# Tuning an antibody against the bacterial ribonuclease P protein

The starting design is an antibody Fv that sits across two neighboring patches of the bacterial ribonuclease P protein component, part of the enzyme that trims precursor tRNAs.

Target: MKPRFRITRAIDFKRVRHLGKTYTHPLAVLKIAQGEAENSRAGIITGKSIGNAVVRNRAKRRLRATLSKFLPFLIKPSDLLVIAREPINNATSVDLINAVKQLLNRAELIDSEDYDAGRPAS

Starting design: VH: QVQLVQSGAEVKKPGASVKVSCKASGYTFTYYDMHWVRQAPGQGLEWMGRITAYRGKTKYAPRLQDRVTMTRDTSTSTVYMELSSLRSEDTAVYYCARFDGHRGLDYWGQGTTVTVSS VL: DVVMTQSPLSLPVTLGQPASISCKSSQSLLNSDGNNYLHWFQQRPGQSPRRLIYKGSNRDSGVPDRFSGSGSGTDFTLKISRVEAEDVGVYYCMQSKKIPKTFGQGTRLEIK

The predicted pose of the binder on its target:
């Protein structure tokens, strides 16, 4: 995930965490606030509830790779926090992509015409 | 308050081009897409295409895609629609309309009359 | 292209009486997110269109509650419970699920 798409300031993390609209999925929670930069930005939270440091770092890397597919193409500039949930550890890459895509569509951040994807086969 | 203010009426000859502007105010310009819809005299509404203000990405109606170009200028919060190789059937009122990708076209410009006369 | 078919195309109505406008699409407008991407617009004489209903049944802010939208998939209805003089105009349905976005032909509502 390119640095320009990352939330870096603690004040921005706190703003989105406390004031952001919340959307939930079994694999992750999405919090969204209006963007304060030219482009969308994301932060990732992996809490102790999902596992040890190794497990948390893996979940973080997988979420960064997944979010990099969407952040450049959001229909409006937004600041996002993505909070991993424990079932992410057993999710495939396809499951994770679909989870993030569902969350982004519910938040109205991707065009509805781009969302109408079938169920992931594998 | 959201406003979409379009450029004035145009009279063109067949084969010419027209460029209509739509200046947005009262909202964060990059937060919404801009769509263009036209209405021939006494006729219904025809969707022409859209441009994202955030990315400048376009999608056009297939039957117009060879003749229509949409651009935007984020510094002036303005969207432009250019239609080339004009024909008499392009005579219409041209509207810009704002869209969030989900809830349809919520705010419309006042319309720009383009008349193509031989 | 998704073809949008409205009926009737002309709708004379007595003041205070109900009106009903049908919109049928050639393909389902139900997205996998559970929403119907069908919207209703009103165009009063000499004016730009105005959104009335979005996503099948959600009434826009400032739209009187005598307007309601219903239906799913391919069959949608706009209802006006009691027609008032200011309701004169042309009503359009529009689908936003697929490119190109397409409108119905319009229904002209008139007071008889």
């Amino acid at each position: 995930m390119k640095p320009r798409f990352r939330i870096t300031r603690a004040i921005d993390f706190k703003r989105v965490r406390h004031l952001g609209k919340t959307y939930t999925h079994p694999l992750a929670v999405l919090k969204i606030a209006q963007g304060e930069a030219e482009n969308s930005r994301a932060g990732i939270i992996t809490g102790k509830s999902i596992g040890n440091a190794v497990v948390r770092n893996r979940a973080k890397r997988r979420l960064r790779a997944t979010l990099s597919k969407f952040l450049p193409f959001l229909i409006k500039p937004s600041d996002l926090l993505v909070i991993a949930r424990e079932p992410i550890n057993n999710a495939t890459s396809v499951d994770l992509i679909n989870a993030v895509k569902q969350l982004l569509n519910r938040a109205e951040l991707i065009d509805s015409e781009d969302y109408d994807a079938g169920r992931p086969a594998s | 308050q959201v406003q979409l203010v379009q450029s004035g009426a145009e009279v063109k000859k067949p084969g010419a081009s027209v460029k209509v502007s739509c200046k947005a105010s009262g909202y964060t310009f990059t937060y919404y897409d801009m769509h263009w819809v036209r209405q021939a005299p006494g006729q219904g509404l025809e969707w022409m295409g859209r441009i994202t203000a955030y990315r400048g990405k376009t999608k056009y109606a297939p039957r117009l895609q060879d003749r229509v170009t949409m651009t935007r200028d984020t510094s002036t919060s303005t969207v432009y629609m250019e239609l080339s190789s004009l024909r008499s059937e392009d005579t219409a009122v041209y509207y810009c309309a704002r869209f969030d990708g989900h809830r349809g076209l919520d705010y419309w410009g006042q319309g720009t009359t383009v008349t193509v006369s031989s | 292209d998704v073809v949008m078919t409205q009926s009737p195309l002309s709708l004379p109505v007595t003041l205070g009486q109900p009106a009903s406008i049908s919109c049928k699409s050639s393909q389902s407008l139900l997205n996998s997110d559970g929403n119907n991407y069908l919207h209703w617009f009103q165009q009063r004489p000499g004016q730009s269109p105005r959104r009335l209903i979005y996503k099948g049944s959600n009434r826009d802010s400032g739209v009187p509650d005598r307007f309601s939208g219903s239906g799913s998939g391919t069959d949608f209805t706009l209802k006006i419970s009691r027609v008032e003089a200011e309701d004169v105009g042309v009503y359009y349905c529009m689908q936003s699920k697929k490119i190109p976005k397409t409108f119905g032909q319009g229904t002209r509502l008139e007071i008889k």

Residues are numbered sequentially along each chain, and binder residues carry the label VH or VL. On one side, VH Y31, Y54 and R55 meet a loop-rich patch around target S40, P72 and P77. On the other, VH K59, H102 and R103 join the VL loops along an acidic stretch from target N105 to D116.

All structures and binding outcomes here are computer predictions rather than measurements. Each step mutates the best design so far and is ranked against it.

## Step 1: VL D33E

VL D33, which hydrogen-bonds to target N105 and rests against Y115, becomes glutamate. The variant ranks worse and cannot be placed reliably on the target. The charge is unchanged, so the extra length may be the problem.

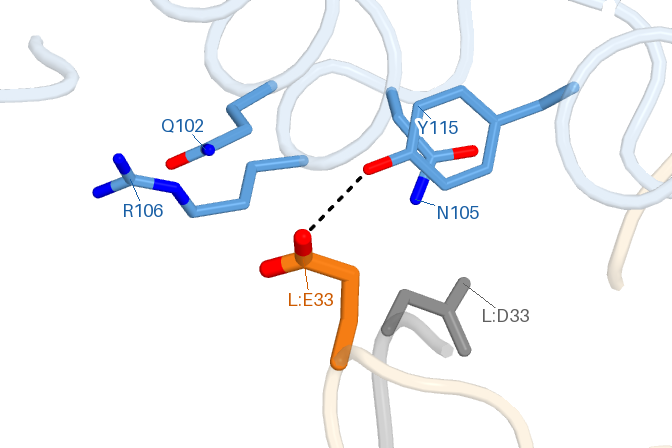
VL D33E near target N105 and Y115, with the old side chain gray, the new one orange and target residues blue. The close-ups each come from a single predicted structure, whose polar contacts are dashed; only those that persist from model to model count as bonds in the text.

## Step 2: VH Y54G

Glycine replaces VH Y54, which lies against target N39, K76 and P77 and hydrogen-bonds to the S40 backbone. This ranks far worse, with an uncertain binding mode. Losing both the broad ring and its hydroxyl probably removes an anchor.

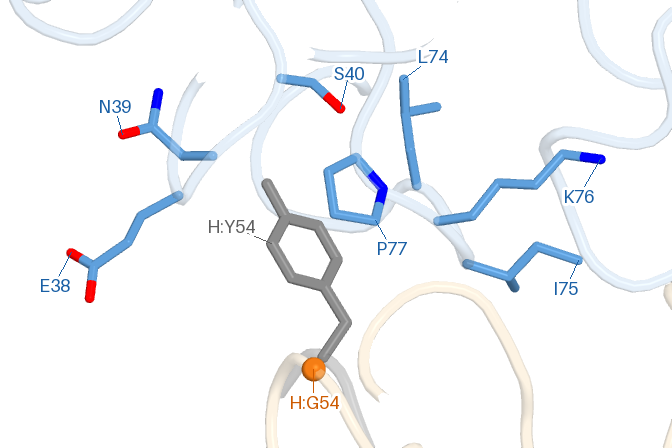
VH Y54G laid onto the earlier design's pose, beside target N39, S40, K76 and P77.

## Step 3: VH R50H

VH R50 only grazes target D111 and is changed to histidine. The result ranks far worse, and its position is unresolved. So light a contact hardly explains the drop, though arginine's positive charge may matter beside this acidic surface.

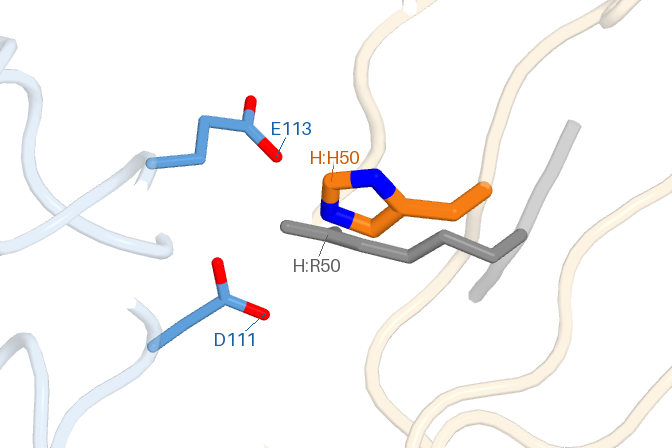
VH R50H with target D111 and E113.

## Step 4: VL N31E

VL N31 hydrogen-bonds to the backbone of target S112 and touches D116. With glutamate there, the design ranks far worse. No dependable pose emerges, but repulsion from target D116 is a plausible cause.

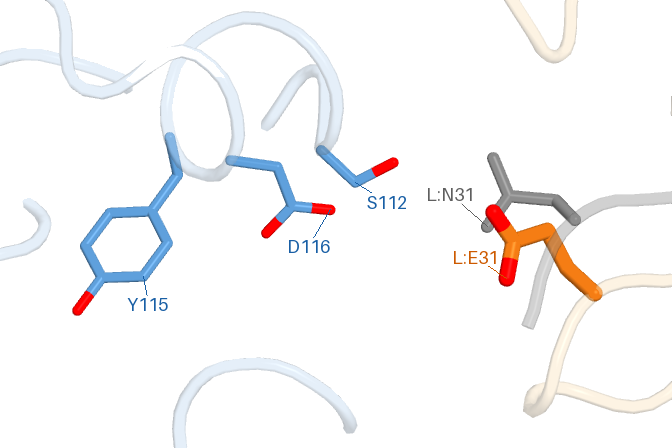
VL N31E beside target S112, Y115 and D116.

## Step 5: VL N31T

The same asparagine, next to target S112 and D116, now becomes threonine. It ranks worse, leaving the new contacts uncertain. The shorter, branched side chain may not reach the backbone as an amide does.

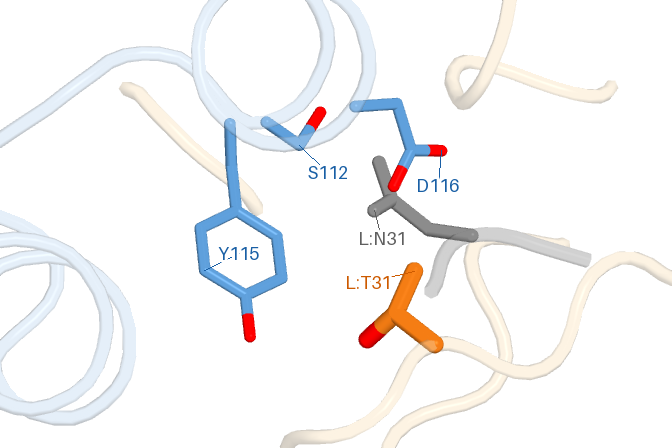
VL N31T with target S112, Y115 and D116.

## Step 6: VL D33T

Threonine takes the place of VL D33, the partner of target N105 and Y115. The design ranks worse and has no trustworthy pose. Together with step 1, this suggests that both aspartate's length and its charge suit the site.

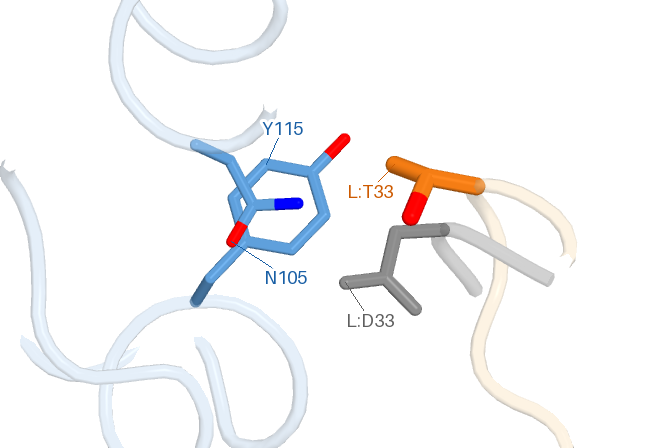
VL D33T near target N105 and Y115.

## Step 7: VH R103Y / VL N31H

Tyrosine replaces VH R103, which forms a salt bridge with target E108, and histidine replaces VL N31 at the target S112 backbone. The pair ranks worse, so the starting design stays. Its placement is unclear, and the lost charge, the lost amide or both could be responsible.

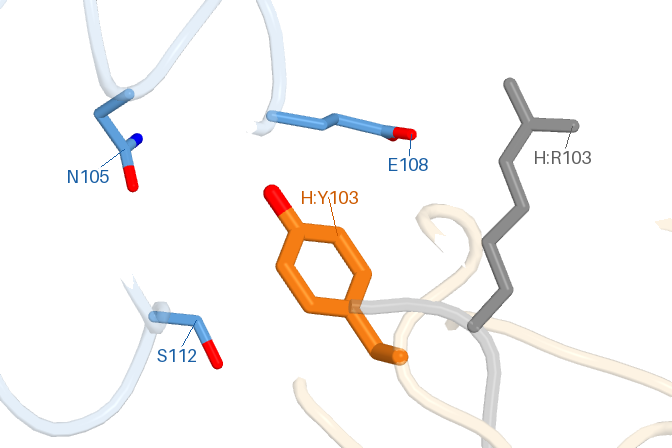
VH R103Y laid onto the earlier design's pose, near target N105, E108 and S112.

## Step 8: VH F99Q

VH F99, which has no consistent contact with the target, becomes glutamine. This ranks better and is carried forward.

VH Q99 brushes target D111, and VH K59 gains a salt bridge to that same aspartate. Meanwhile, VH G101 loses a hydrogen bond to target S112, and VL D33 loses contact with target Y115. A polar amide is probably a better neighbor for a carboxylate than a nonpolar ring is.

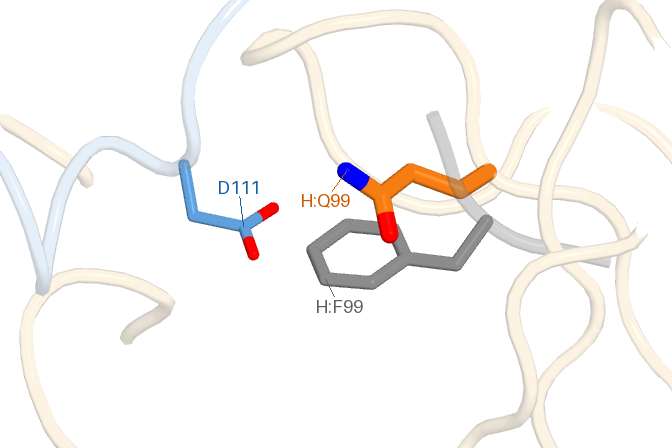
VH F99Q beside target D111.

## Step 9: VL K97L

Leucine replaces VL K97, which forms a salt bridge with target D116. The mutation ranks worse. Leucine only skims target S112 and E113, and a distant hydrogen bond between VH T28 and target Q34 also disappears. The likely cost is giving up a charge pair for little in return.

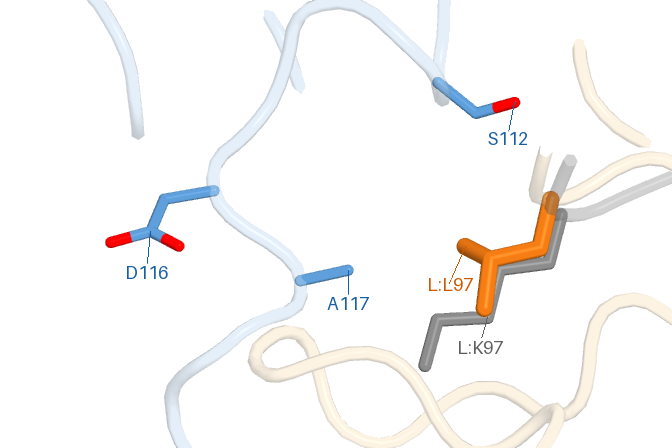
VL K97L with target S112, D116 and A117.

## Step 10: VH Y31N / VL N31Q

VH Y31, lying against target Q34, K76 and P77, becomes asparagine. VL N31, by now only lightly touching target S112, Y115 and D116, becomes glutamine. Together they rank better, and both join VH F99Q in the best design so far.

VH N31 hydrogen-bonds to target Q34 and still contacts K76. VL Q31 hydrogen-bonds to the target S112 backbone and settles against Y115 and D116. Elsewhere, VH Y54 gains a hydrogen bond to target S40 and trades packing against E38 for I75, while VH T28 loses its bond to target Q34. Each amide seems to have a suitable reach for its partner, but neither can take the credit alone.

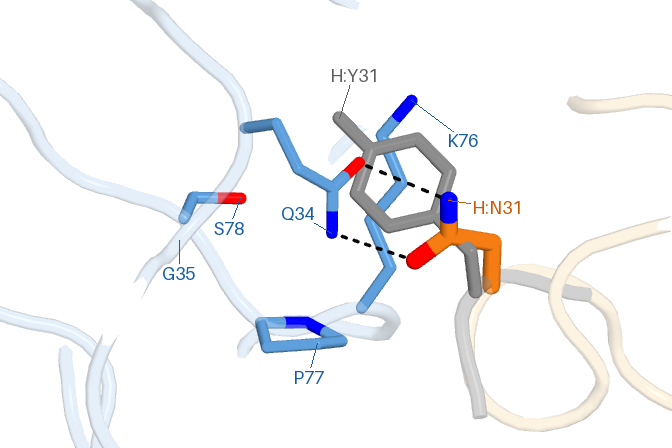
VH Y31N near target Q34, K76 and P77.

## Step 11: VH Y54D

VH Y54 now hydrogen-bonds to target E38 and S40 and lies along I75, K76 and P77. Changing it to aspartate ranks far worse. The antibody adopts a different pose, with VH D54 hydrogen-bonded to target N105. A short acid apparently cannot fill the ring's place among the loops.

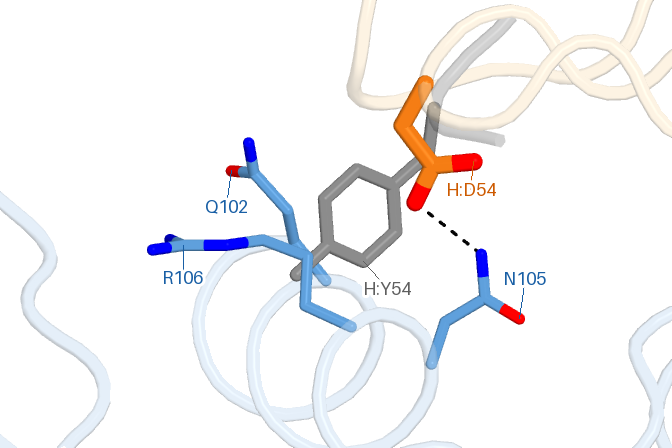
VH Y54D with the old binder laid onto the new pose, near target Q102, N105 and R106.

## Step 12: VH R55I / VL Q31N

Isoleucine replaces VH R55, which touches target P72 and hydrogen-bonds to its backbone. VL Q31, engaged with target S112, Y115 and D116, returns to asparagine. The variant ranks about the same, and neither mutation is kept.

VH I55 leans on target F73, VL N31 retains only glancing contacts, and VH R50 gains a salt bridge to target E113. These gains may offset the lost hydrogen bonds, or each mutation may simply matter little.

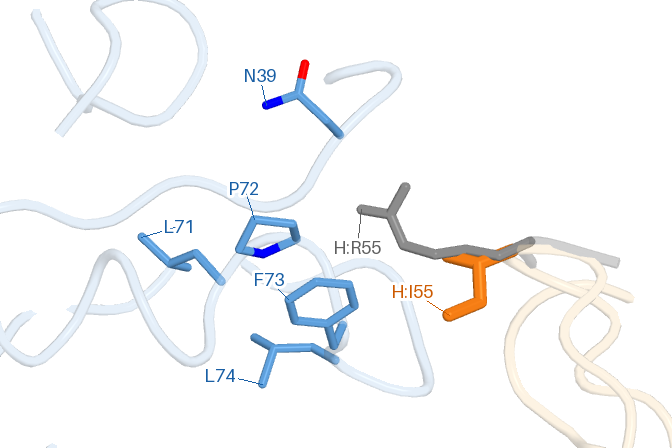
VH R55I beside target N39, P72 and F73.

## Step 13: VH D33A

VH D33 sits close to another negative charge, target D111. With alanine in its place, the design ranks better and becomes the best design so far.

VH A33 makes only faint contact with target I75. Nearby, VH Y54 gains contact with target N39, VH R55 hydrogen-bonds to that same residue, and VH K57 meets target F73. Since alanine adds so little itself, relief of charge repulsion is the likely benefit.

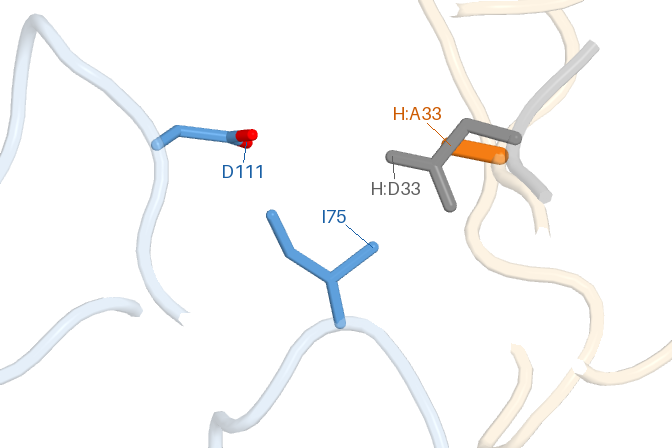
VH D33A with target I75 and D111.

## Step 14: VL K97Y / VL I99R

VL K97, now just brushing target S112, E113 and D116, becomes tyrosine, while VL I99, resting on target E113, becomes arginine. The ranking is essentially unchanged, and the pair is left behind.

VL Y97 hydrogen-bonds to target D116, and VL R99 adds a salt bridge to its contact with target E113. These new interactions may only repay the cost of pulling polar groups away from water.

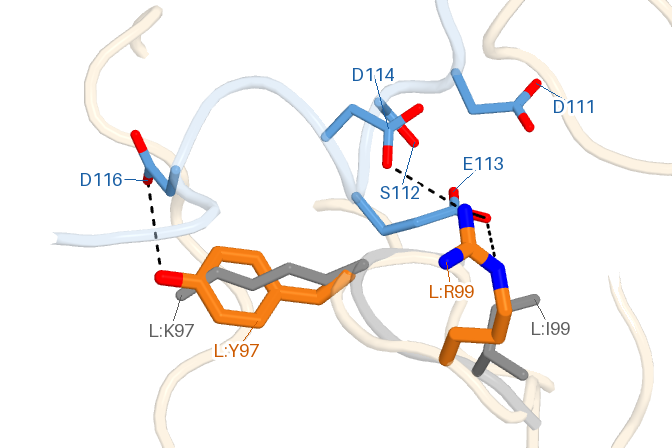
VL K97Y/I99R near target S112, E113 and D116.

## Step 15: VH Y54R / VH H102I

Arginine replaces VH Y54 among target N39, S40 and I75 to P77. Isoleucine replaces VH H102, which contacts target N105 and E108 and hydrogen-bonds to the I110 backbone. This combination ranks far worse, with no reliable placement.

Arginine may sit poorly beside target K76, and isoleucine's side chain cannot hydrogen-bond. The earlier results suggest that losing VH Y54 could be enough, so the role of VH H102 remains open.

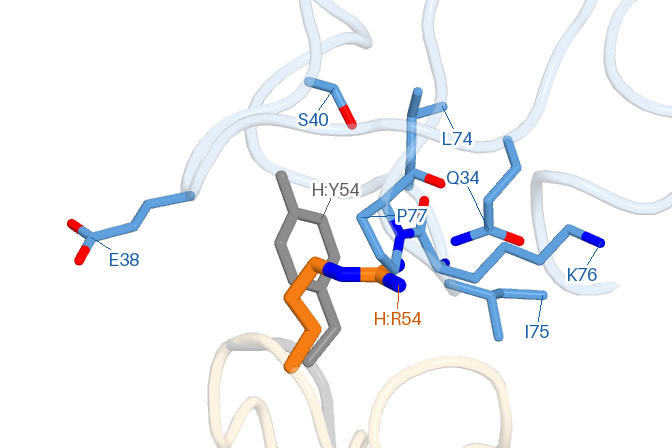
VH Y54R laid onto the earlier design's pose, beside target S40, I75, K76 and P77.

## Step 16: VH N31I / VH G101L

VH N31, hydrogen-bonded to target Q34 and touching K76, becomes isoleucine. VH G101, just within reach of target E108, becomes leucine. The design ranks far worse, and its contacts cannot be read with confidence. The cause could be the missing amide, crowding where glycine left room, or both.

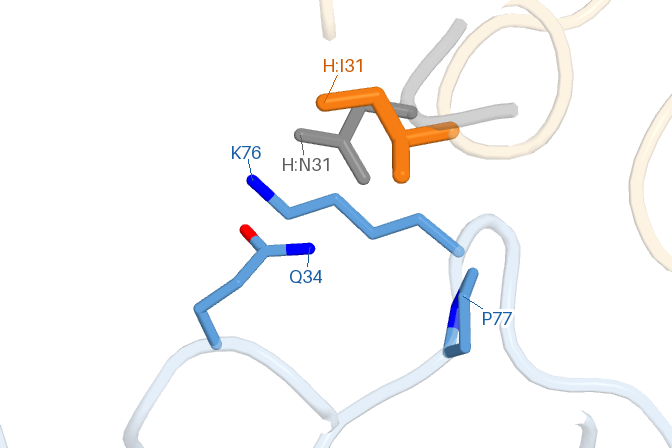
VH N31I with target Q34, K76 and P77.

## Step 17: VH Y54V / VH K59H

Valine replaces VH Y54 between target S40 and P77, and histidine replaces VH K59, which forms salt bridges with target D111, E113 and D114. The pair ranks far worse.

Neither new residue holds a lasting contact, and VH R55 and K57 let go of target N39 and F73. VH R50 gains a salt bridge to target E113 and VH H102 a backbone hydrogen bond to target E108, but these apparently cannot make up for losses on both patches.

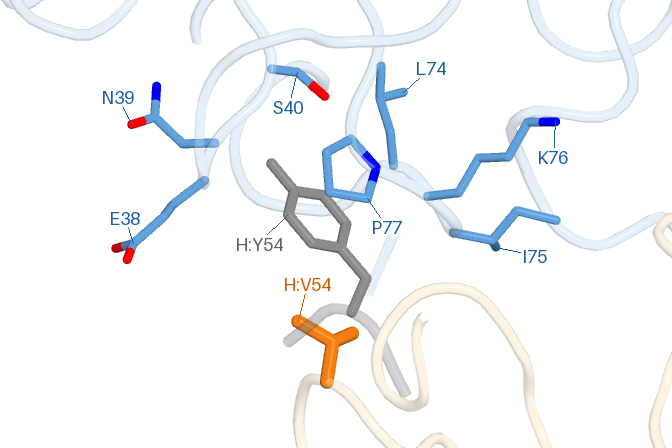
VH Y54V near target N39, S40, I75, K76 and P77.

## The final design: VH Y31N/D33A/F99Q and VL N31Q

The best design overall is the one from step 13. It ranks far better than the start, and its interface is predicted with confidence.

Final design: VH: QVQLVQSGAEVKKPGASVKVSCKASGYTFTNYAMHWVRQAPGQGLEWMGRITAYRGKTKYAPRLQDRVTMTRDTSTSTVYMELSSLRSEDTAVYYCARQDGHRGLDYWGQGTTVTVSS VL: DVVMTQSPLSLPVTLGQPASISCKSSQSLLQSDGNNYLHWFQQRPGQSPRRLIYKGSNRDSGVPDRFSGSGSGTDFTLKISRVEAEDVGVYYCMQSKKIPKTFGQGTRLEIK

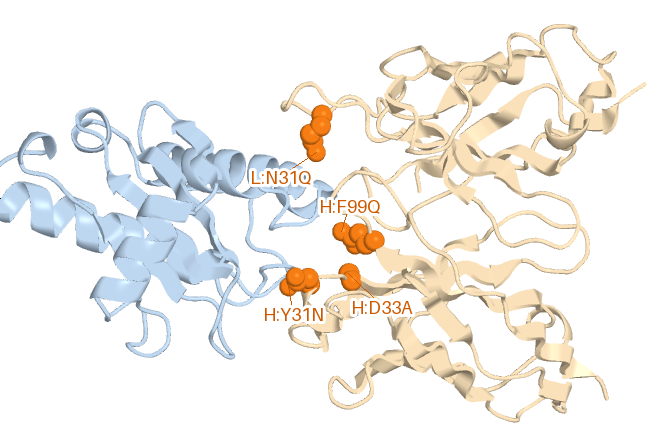
The whole final complex, with the target pale blue, the binder pale orange and the side chains of VH Y31N/D33A/F99Q and VL N31Q as orange spheres.

## What this target wants from a binder

On the loop-rich patch, the predictions favor tyrosine at VH 54, with its ring against target N39 and I75 to P77 and hydrogen bonds to S40. Every variant that replaces it, alone or in a pair, ranks far worse. A small amide at VH 31 fits target Q34, though it is tested only alongside other mutations. VH 55 appears more tolerant.

Along the acidic stretch, they favor positive and neutral polar side chains. VH R50, K59 and Q99 surround target D111, VH R103 and VL K55 pair with target E108, and VL K101 pairs with target E113. Of these charges, only VH R50 is tested alone. Hydrogen bonds complete the modelled interface: an amide at VL 31 to the target S112 backbone, VH H102 to the target I110 backbone, and aspartate at VL 33 to target N105.

The predictions argue against acids facing acids, as at VH 33 and VL 31, and against large nonpolar residues beside target carboxylates, as with VH F99 and VL L97. Extra contacts alone do not ensure stronger predicted binding: new polar bonds from VL 97 and 99 leave the ranking level, while trimming VH D33 to alanine improves it.